Side-chain changes in a nanobody against a helix-turn-helix protein

Our target is a helix-turn-helix protein from Betaproteobacteria, or possibly one domain of it. The site we are looking at is mostly helical, with some neighbouring loop residues, and it mixes charged side chains with hydrophobic ones.

Here is the target sequence: MRPSTNQPLMEALALELKVRRRELGLTQEDLAGRCNLDRPYISLIEVARKQPTLSVLYRLSEALELPLSCFMGRVQARYQNEHAMSQLTSTNSATDSVGGPAVEQS

And here is the binder we start from, a nanobody: QVQLQESGGGLVQAGGSLRLSCTTSGFTSDDYMVSWFRQAPGEEREFVGRIYWIGDFTRYADSVKGRFTISRDNAKNTFYLQMNSLKTEDTAVYYCAARSFGSTTPYWGQGTQVTVSS

Predicted complex (target, then binder):
């Protein structure tokens, strides 16, 4: 029986963990060593197959050189980004977010 | 400047297959997501599915699960929508859209027409 999980939230955590680890130039093995966890456990979090405990999240945030609140704030932002993207309408296609006043396409 | 270009649309018979491409350029990092949407005449734009550039996390609308597959080729900066077992109700303009993490505004491609005849 598969337990009930918030898969999009686990994916957000996985993405943020991978991105931040890469920003610091750390391998999964390096990160595991920093937080006294097994490398396979880090790998399972990064593929969104393991939901860590609050205590593990704190150890990860410390190893990633971020306050827990900042790390989890980035995770939350990714999670919210998924919802915003799924609710897009056609109205934004005509304006390009960074384009000049040129034509709507290209 | 972020740009997206769709290609691969066309006319196909029901039961057939078609592969759409979305080529991305101009992103300053690989921390972005690409989504596919479609819009039939007189209908609201509908989410089809999405994939992240740096992760193989995919999600699909229920209407296309098991028939459509999203993939990517990082070397070509290209995302694919493989559409199998096409039905007439899949007829629509298909759009790719992308958004960097930290940005609230998506970039859209121009759209490519897919027409499924019976």

Residues are numbered sequentially along each chain, without an antibody numbering scheme. All the structures and binding outcomes here are computed; none is measured.

In the starting model, the binder's CDR2 lies against target L15 and its neighbours and reaches target E82. CDR1 pairs aspartates with target R22 and R78, CDR3 follows the target from A77 to L88, and framework residues meet the target loop beginning at L88. Each trial modifies the best design so far, which we call the parent, and is compared with it.

Trial 1 is P106V, in CDR3, and it is predicted to bind better. The proline rests against target L88; the valine keeps that contact and adds target M85. A branched hydrophobic side chain plausibly suits these two nonpolar neighbours. Binder Y52 and I54 lose hydrogen bonds elsewhere, but the balance is favourable, and we carry V106 forward.

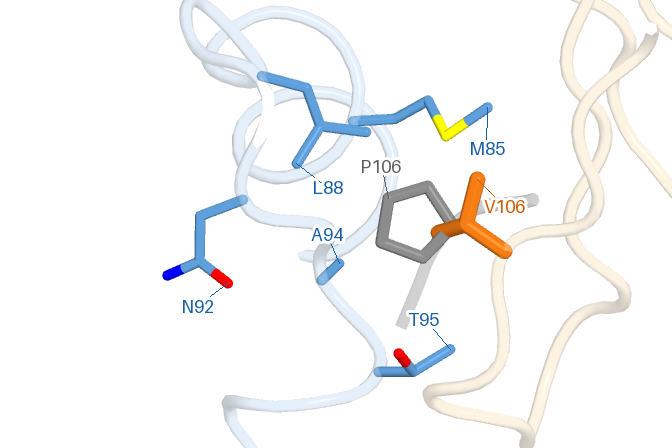
P106V beside target M85 and L88, with the old side chain in gray, the new one in orange and target residues in blue. Dashes in these pictures mark polar contacts in a single prediction; the text counts only contacts that most of the models share.

Trial 2, D30E/R59K, ranks about level with the parent. Both changes preserve charge, and both salt bridges survive a shift in the pose: position 30 in CDR1 still pairs with target R22, and position 59 in CDR2 with target E82. That may be why the pair is tolerated. The parent stays.

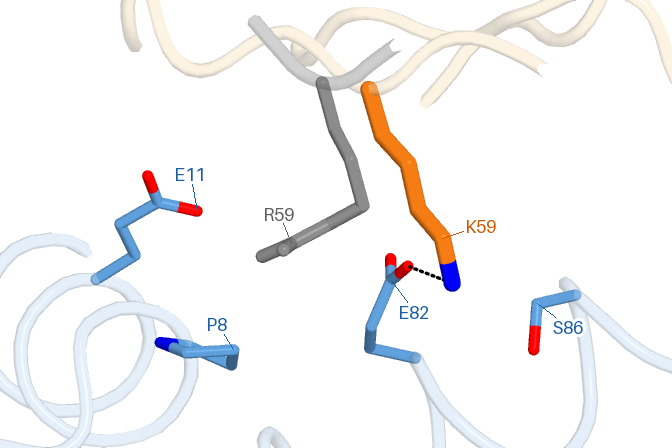
R59K with target P8, E11, E82 and S86.

In trial 3, the CDR3 change F101K underperforms in silico. The phenylalanine lies against target A77 and R78. The lysine finds a salt bridge to target E16, but it also sits near the positive charges of target R74 and R78, and the pose moves. Repulsion and lost packing probably outweigh the new bridge.

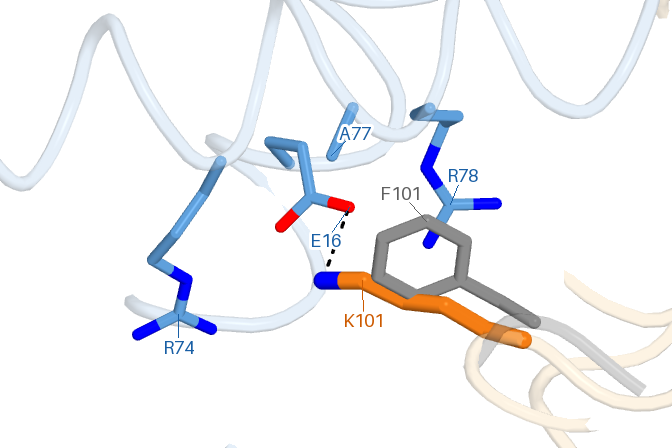
F101K among target E16, R74, A77 and R78.

Trial 4 combines M33E/R99L and ranks far worse. In CDR1, M33 touches target E82 and M85; the glutamate keeps M85, leaves E82 and hydrogen-bonds to target N81. In CDR3, the leucine stays against target M85 but lacks the arginine's hydrogen bond to N81. The binder also shifts, and this trial alone cannot tell us which change is responsible.

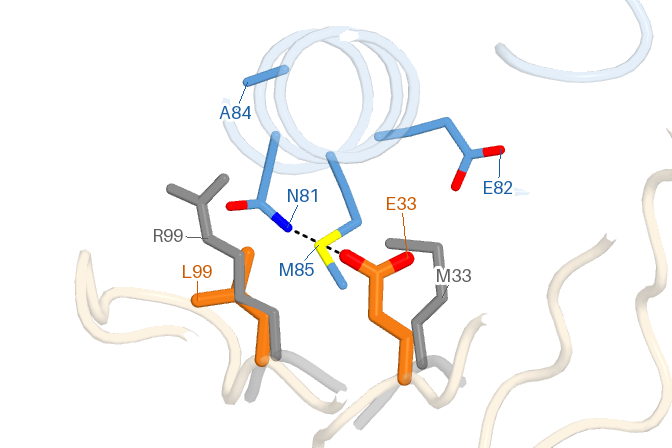
M33E/R99L near target N81, E82 and M85.

Trial 5 makes R99L alone, and the design is expected to be a far stronger binder. The leucine trades the hydrogen bond to target N81 for packing against target N81, M85 and V98, suggesting that this spot prefers a nonpolar side chain. L99 joins the parent. We can now infer that M33E drove the previous loss, perhaps by putting a negative charge near target E82.

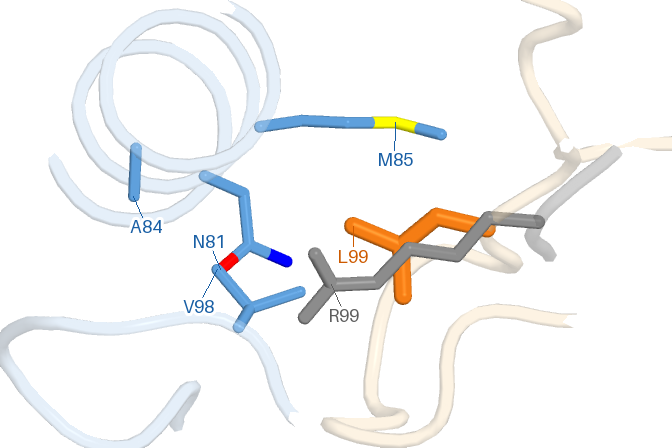
R99L with target N81, M85 and V98.

With M33R, trial 6 is predicted to bind far worse. The arginine keeps contact with target M85 and hydrogen-bonds to the backbone of target N81, but the methionine's packing against E82 is gone and the pose changes. Charges of both signs have now fared badly here, so the position seems to depend on hydrophobic fit.

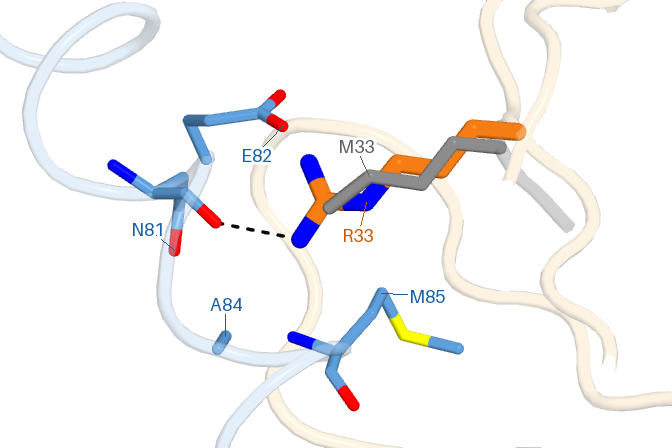
M33R beside target N81, E82 and M85.

Trial 7, R50M/F101D, underperforms in silico by a wide margin. In CDR2, R50 forms salt bridges with target E11 and E82, whereas methionine merely touches E82. At binder position 101, aspartate keeps target R78 but loses A77, and forms no salt bridge despite the nearby arginines. Either change could be costly, and we keep neither.

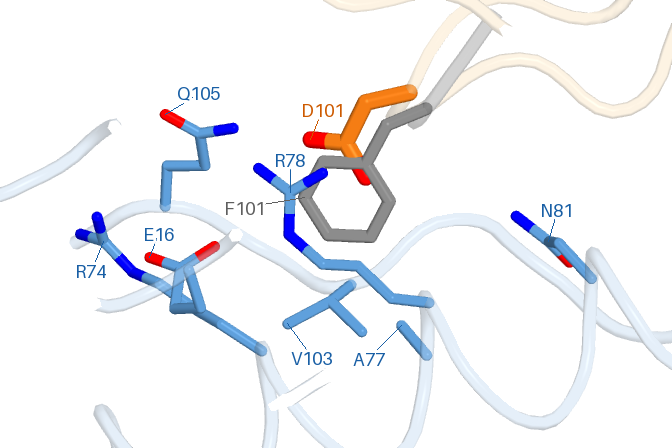
F101D with target R74, A77 and R78.

Trial 8 brings D30S/Y52N, which ranks far below the parent. Serine removes the charge that pairs with target R22, and asparagine removes the CDR2 ring that leans on target L15. The variant cannot be placed reliably on the target, so we cannot say what the new side chains do or which matters more.

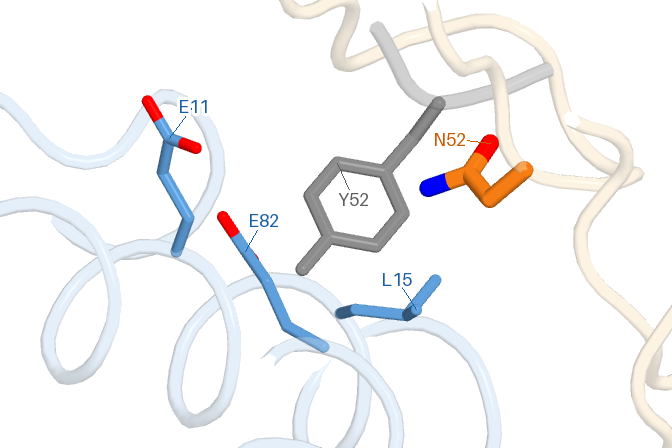
Y52N with target E11, L15 and E82.

In trial 9, S35G/Y52M is expected to give a weaker binder. Glycine in CDR1 gives up most of the serine's contact with target M85. The methionine still reaches target L15, as the tyrosine does, and also touches E82. The cost might lie in thinner packing, a more flexible backbone or the missing ring; the pair leaves that open.

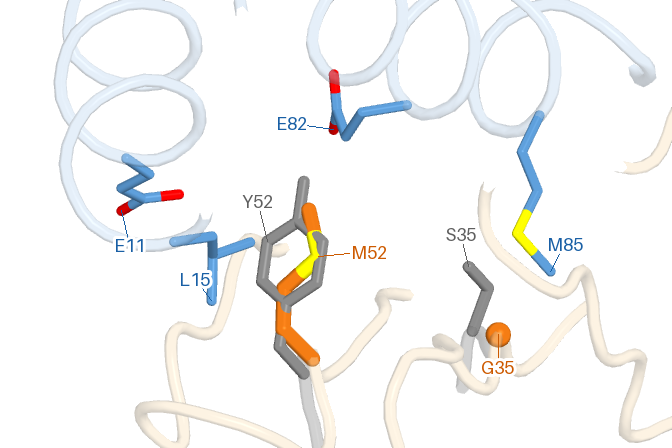
S35G/Y52M near target L15, E82 and M85.

Trial 10 is R59T, and predicted binding is far worse. The arginine makes a salt bridge to target E82 and a hydrogen bond to target S86, while the short threonine only grazes E82. Recall that lysine keeps the bridge in trial 2 and that design holds its rank. A long, positive side chain appears to be what counts.

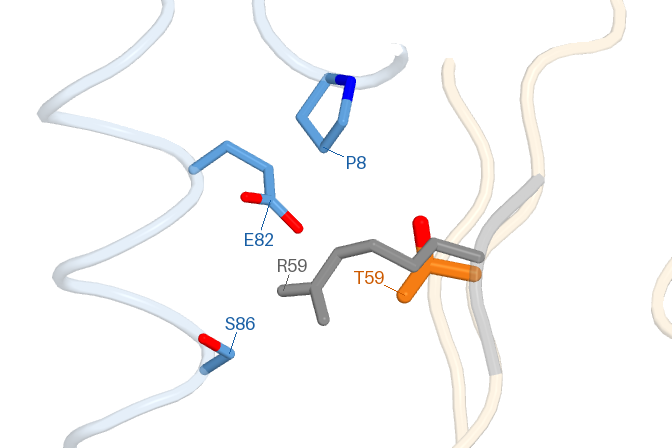
R59T with target P8, E82 and S86.

Trial 11, R50K/A98T, ranks worse. Lysine retains the arginine's bridges to target E11 and E82, and position 98 in CDR3 hardly reaches target M85 as either alanine or threonine. Binder R59 rearranges, losing its hydrogen bond to target S86 and gaining a bridge to E11. These contacts offer no clear explanation.

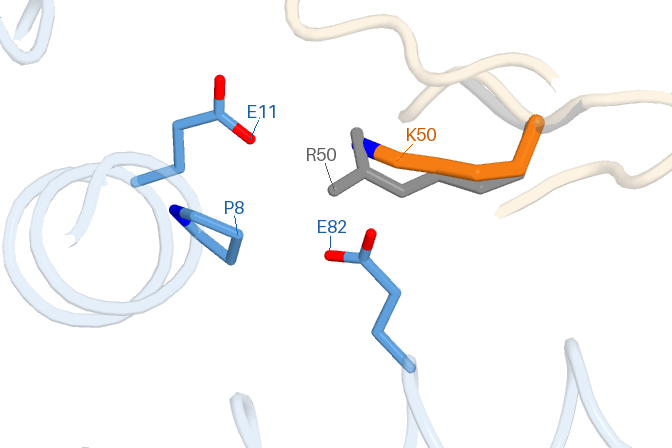
R50K near target P8, E11 and E82.

For trial 12, S100D leaves predicted binding about the same. Neither side chain at this CDR3 position makes lasting contact with the target, which fits the neutral outcome, although neighbouring binder F101 loses touch with target A77. We keep the serine.

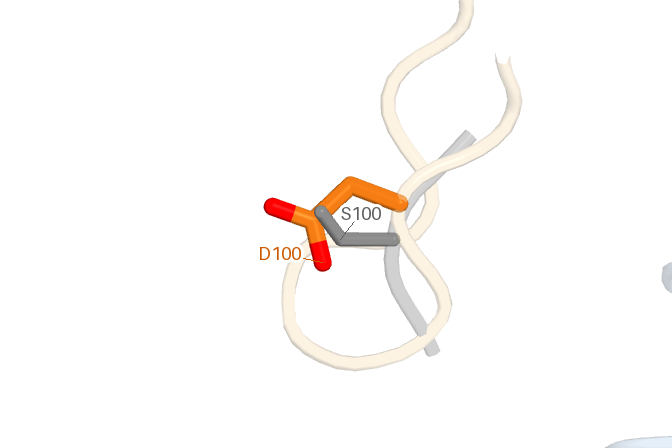
S100D, with no target residue close enough to draw.

Trial 13 makes W53R/G55A in CDR2 and outperforms the parent in silico. Position 53 has no stable target contact before or after, and the alanine only brushes target L15, where glycine makes no steady contact. So the contacts explain little. An effect on the loop's shape or flexibility is possible, but we cannot credit either change alone. Both go forward.

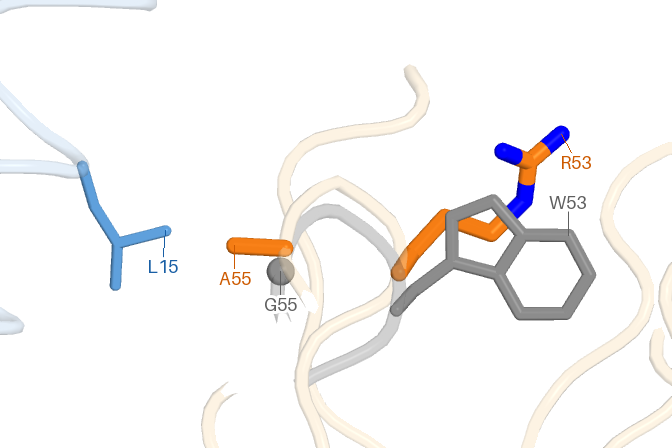
W53R/G55A with target L15.

Trial 14, M33N, is predicted to bind worse. Where methionine fits against target E82 and M85, the shorter, polar asparagine scarcely reaches M85, and binder S35 loses its contact there too. Even an uncharged replacement falls short, which supports the idea that methionine's length and nonpolar character matter.

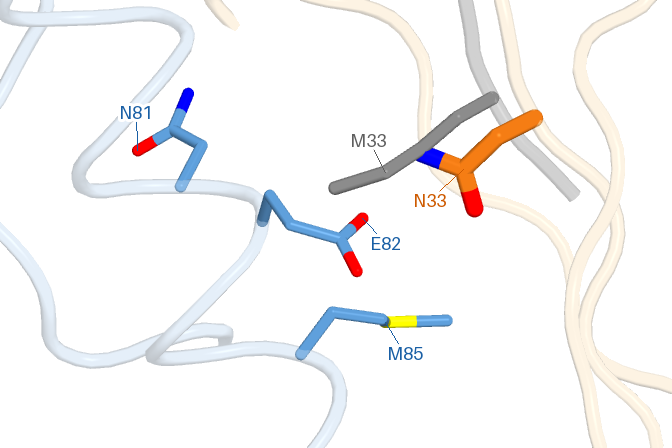
M33N beside target N81, E82 and M85.

In trial 15, F57H is expected to make a weaker binder. This CDR2 phenylalanine nestles among target E11, A14, L15, V47 and A48. Histidine retains only E11 and V47. Its smaller, more polar ring probably fills this largely hydrophobic patch less well, and new contacts from binder T104 and W108 do not make up the difference.

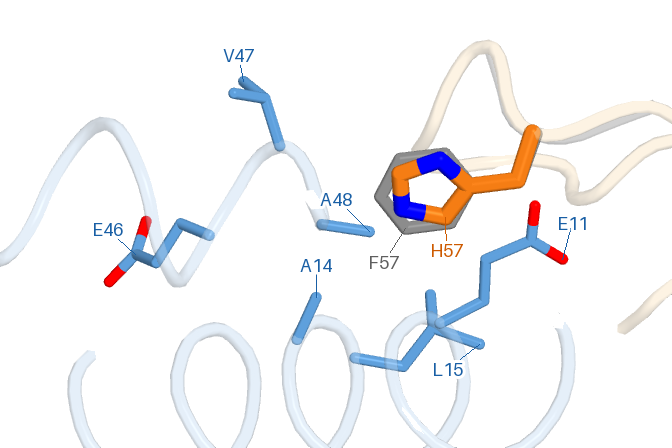
F57H among target E11, A14, L15, V47 and A48.

Trial 16 is A97V, at the base of CDR3, and it ranks worse. Valine presses against target M85, which alanine only skims. However, the pose shifts, binder F47 loses target S86, and binder F101 loses target R74. The added bulk may displace the binder, at a cost that a new bridge from binder R45 to target D96 does not repay.

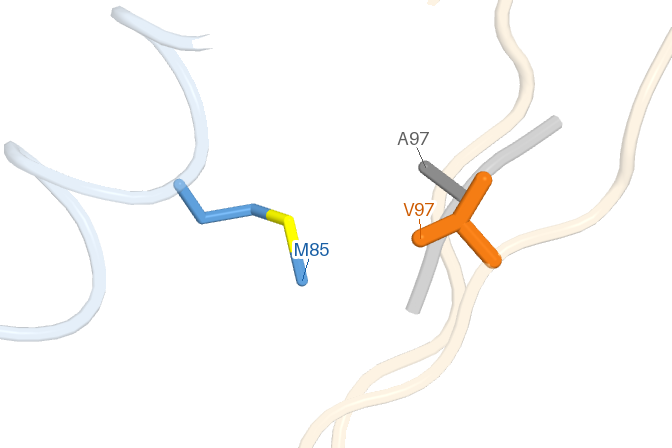
A97V next to target M85.

With T105N in CDR3, trial 17 performs much like the parent in silico. Threonine has no persistent target contact, and asparagine makes only glancing contact with target loop residues D96 and S97. Binder W108 meanwhile comes away from target L88. The parent is unchanged.

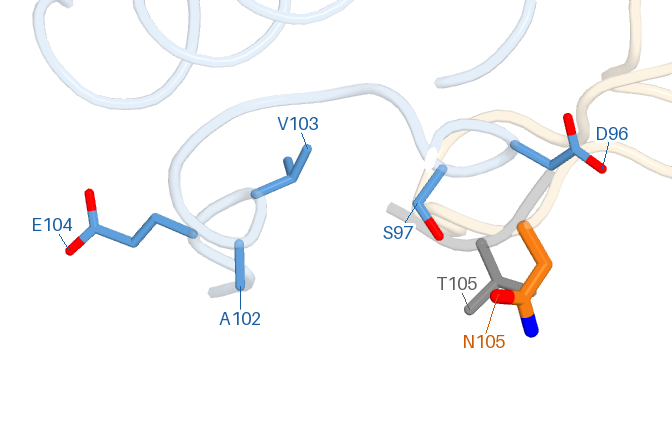
T105N near target D96 and S97.

Trial 18 applies F101K to the current parent, and it is predicted to bind worse. Here the ring spans target R74, A77 and R78. Lysine keeps only R78, bringing like charges together, and the pose moves. As in trial 3, the likely costs are repulsion and the loss of a broad packing surface.

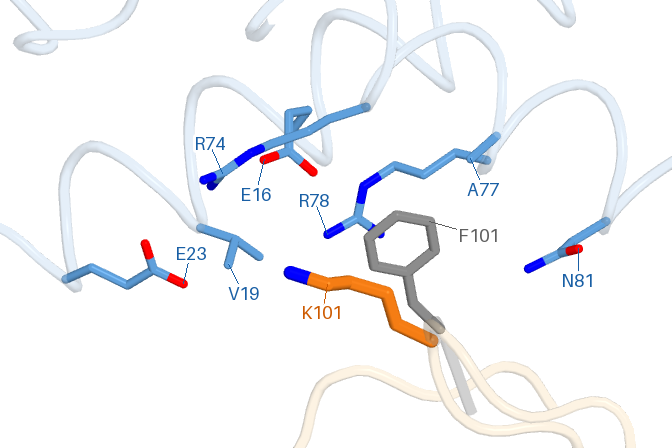
F101K alongside target R74, A77 and R78.

Trial 19 makes R50K by itself and underperforms in silico. Lysine keeps the bridge to target E11 and still touches E82, but no longer forms a bridge with it. In trial 11, both bridges survive and the design still ranks worse, so that loss may not be the whole story. Arginine's longer reach and broader charged group may simply fit this acidic pair better. R50 stays.

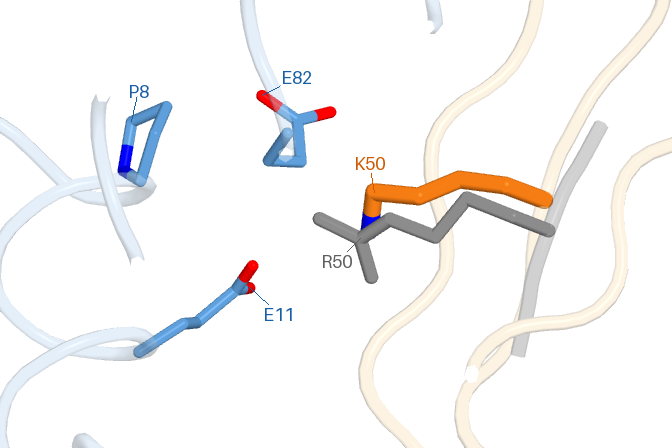
R50K with target P8, E11 and E82.

The best design overall is therefore the one from trial 13, which carries W53R/G55A/R99L/P106V. It ranks far better than the start, and its interface is predicted with confidence.

Here is its sequence: QVQLQESGGGLVQAGGSLRLSCTTSGFTSDDYMVSWFRQAPGEEREFVGRIYRIADFTRYADSVKGRFTISRDNAKNTFYLQMNSLKTEDTAVYYCAALSFGSTTVYWGQGTQVTVSS

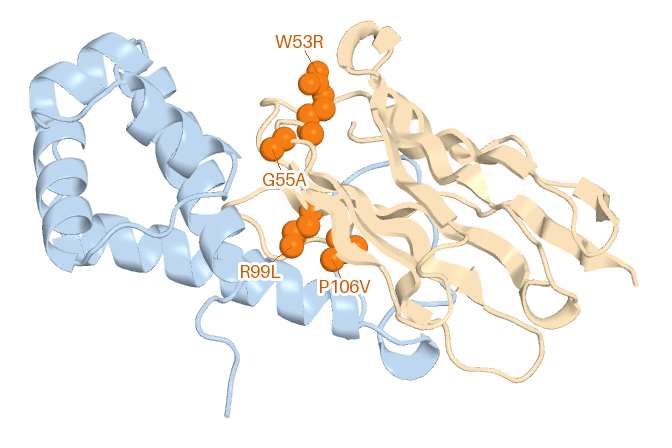
The whole final complex, with the target in pale blue, the binder in pale orange and the side chains that differ from the start as orange spheres.

So what does this target want from a binder? The predictions favor long, positive side chains facing target E11 and E82: arginine at binder position 50, and arginine or possibly lysine at 59. They favor phenylalanine at binder 57, in the patch around target L15 and V47, and at binder 101, across target R74, A77 and R78. Around target M85 and L88 they favor hydrophobic packing from binder M33, L99 and V106, alongside framework F37 and W108. The best design also keeps binder D30 and D31 paired with target R22 and R78, and binder Y52 on target L15, though no trial isolates their contributions.

The predictions argue against charged or polar replacements for binder M33, lysine at 50 or 101, a short neutral residue at 59, a smaller polar ring at 57 and extra bulk at 97. In these models, a new hydrogen bond or salt bridge is generally a poor trade for well-fitted hydrophobic packing.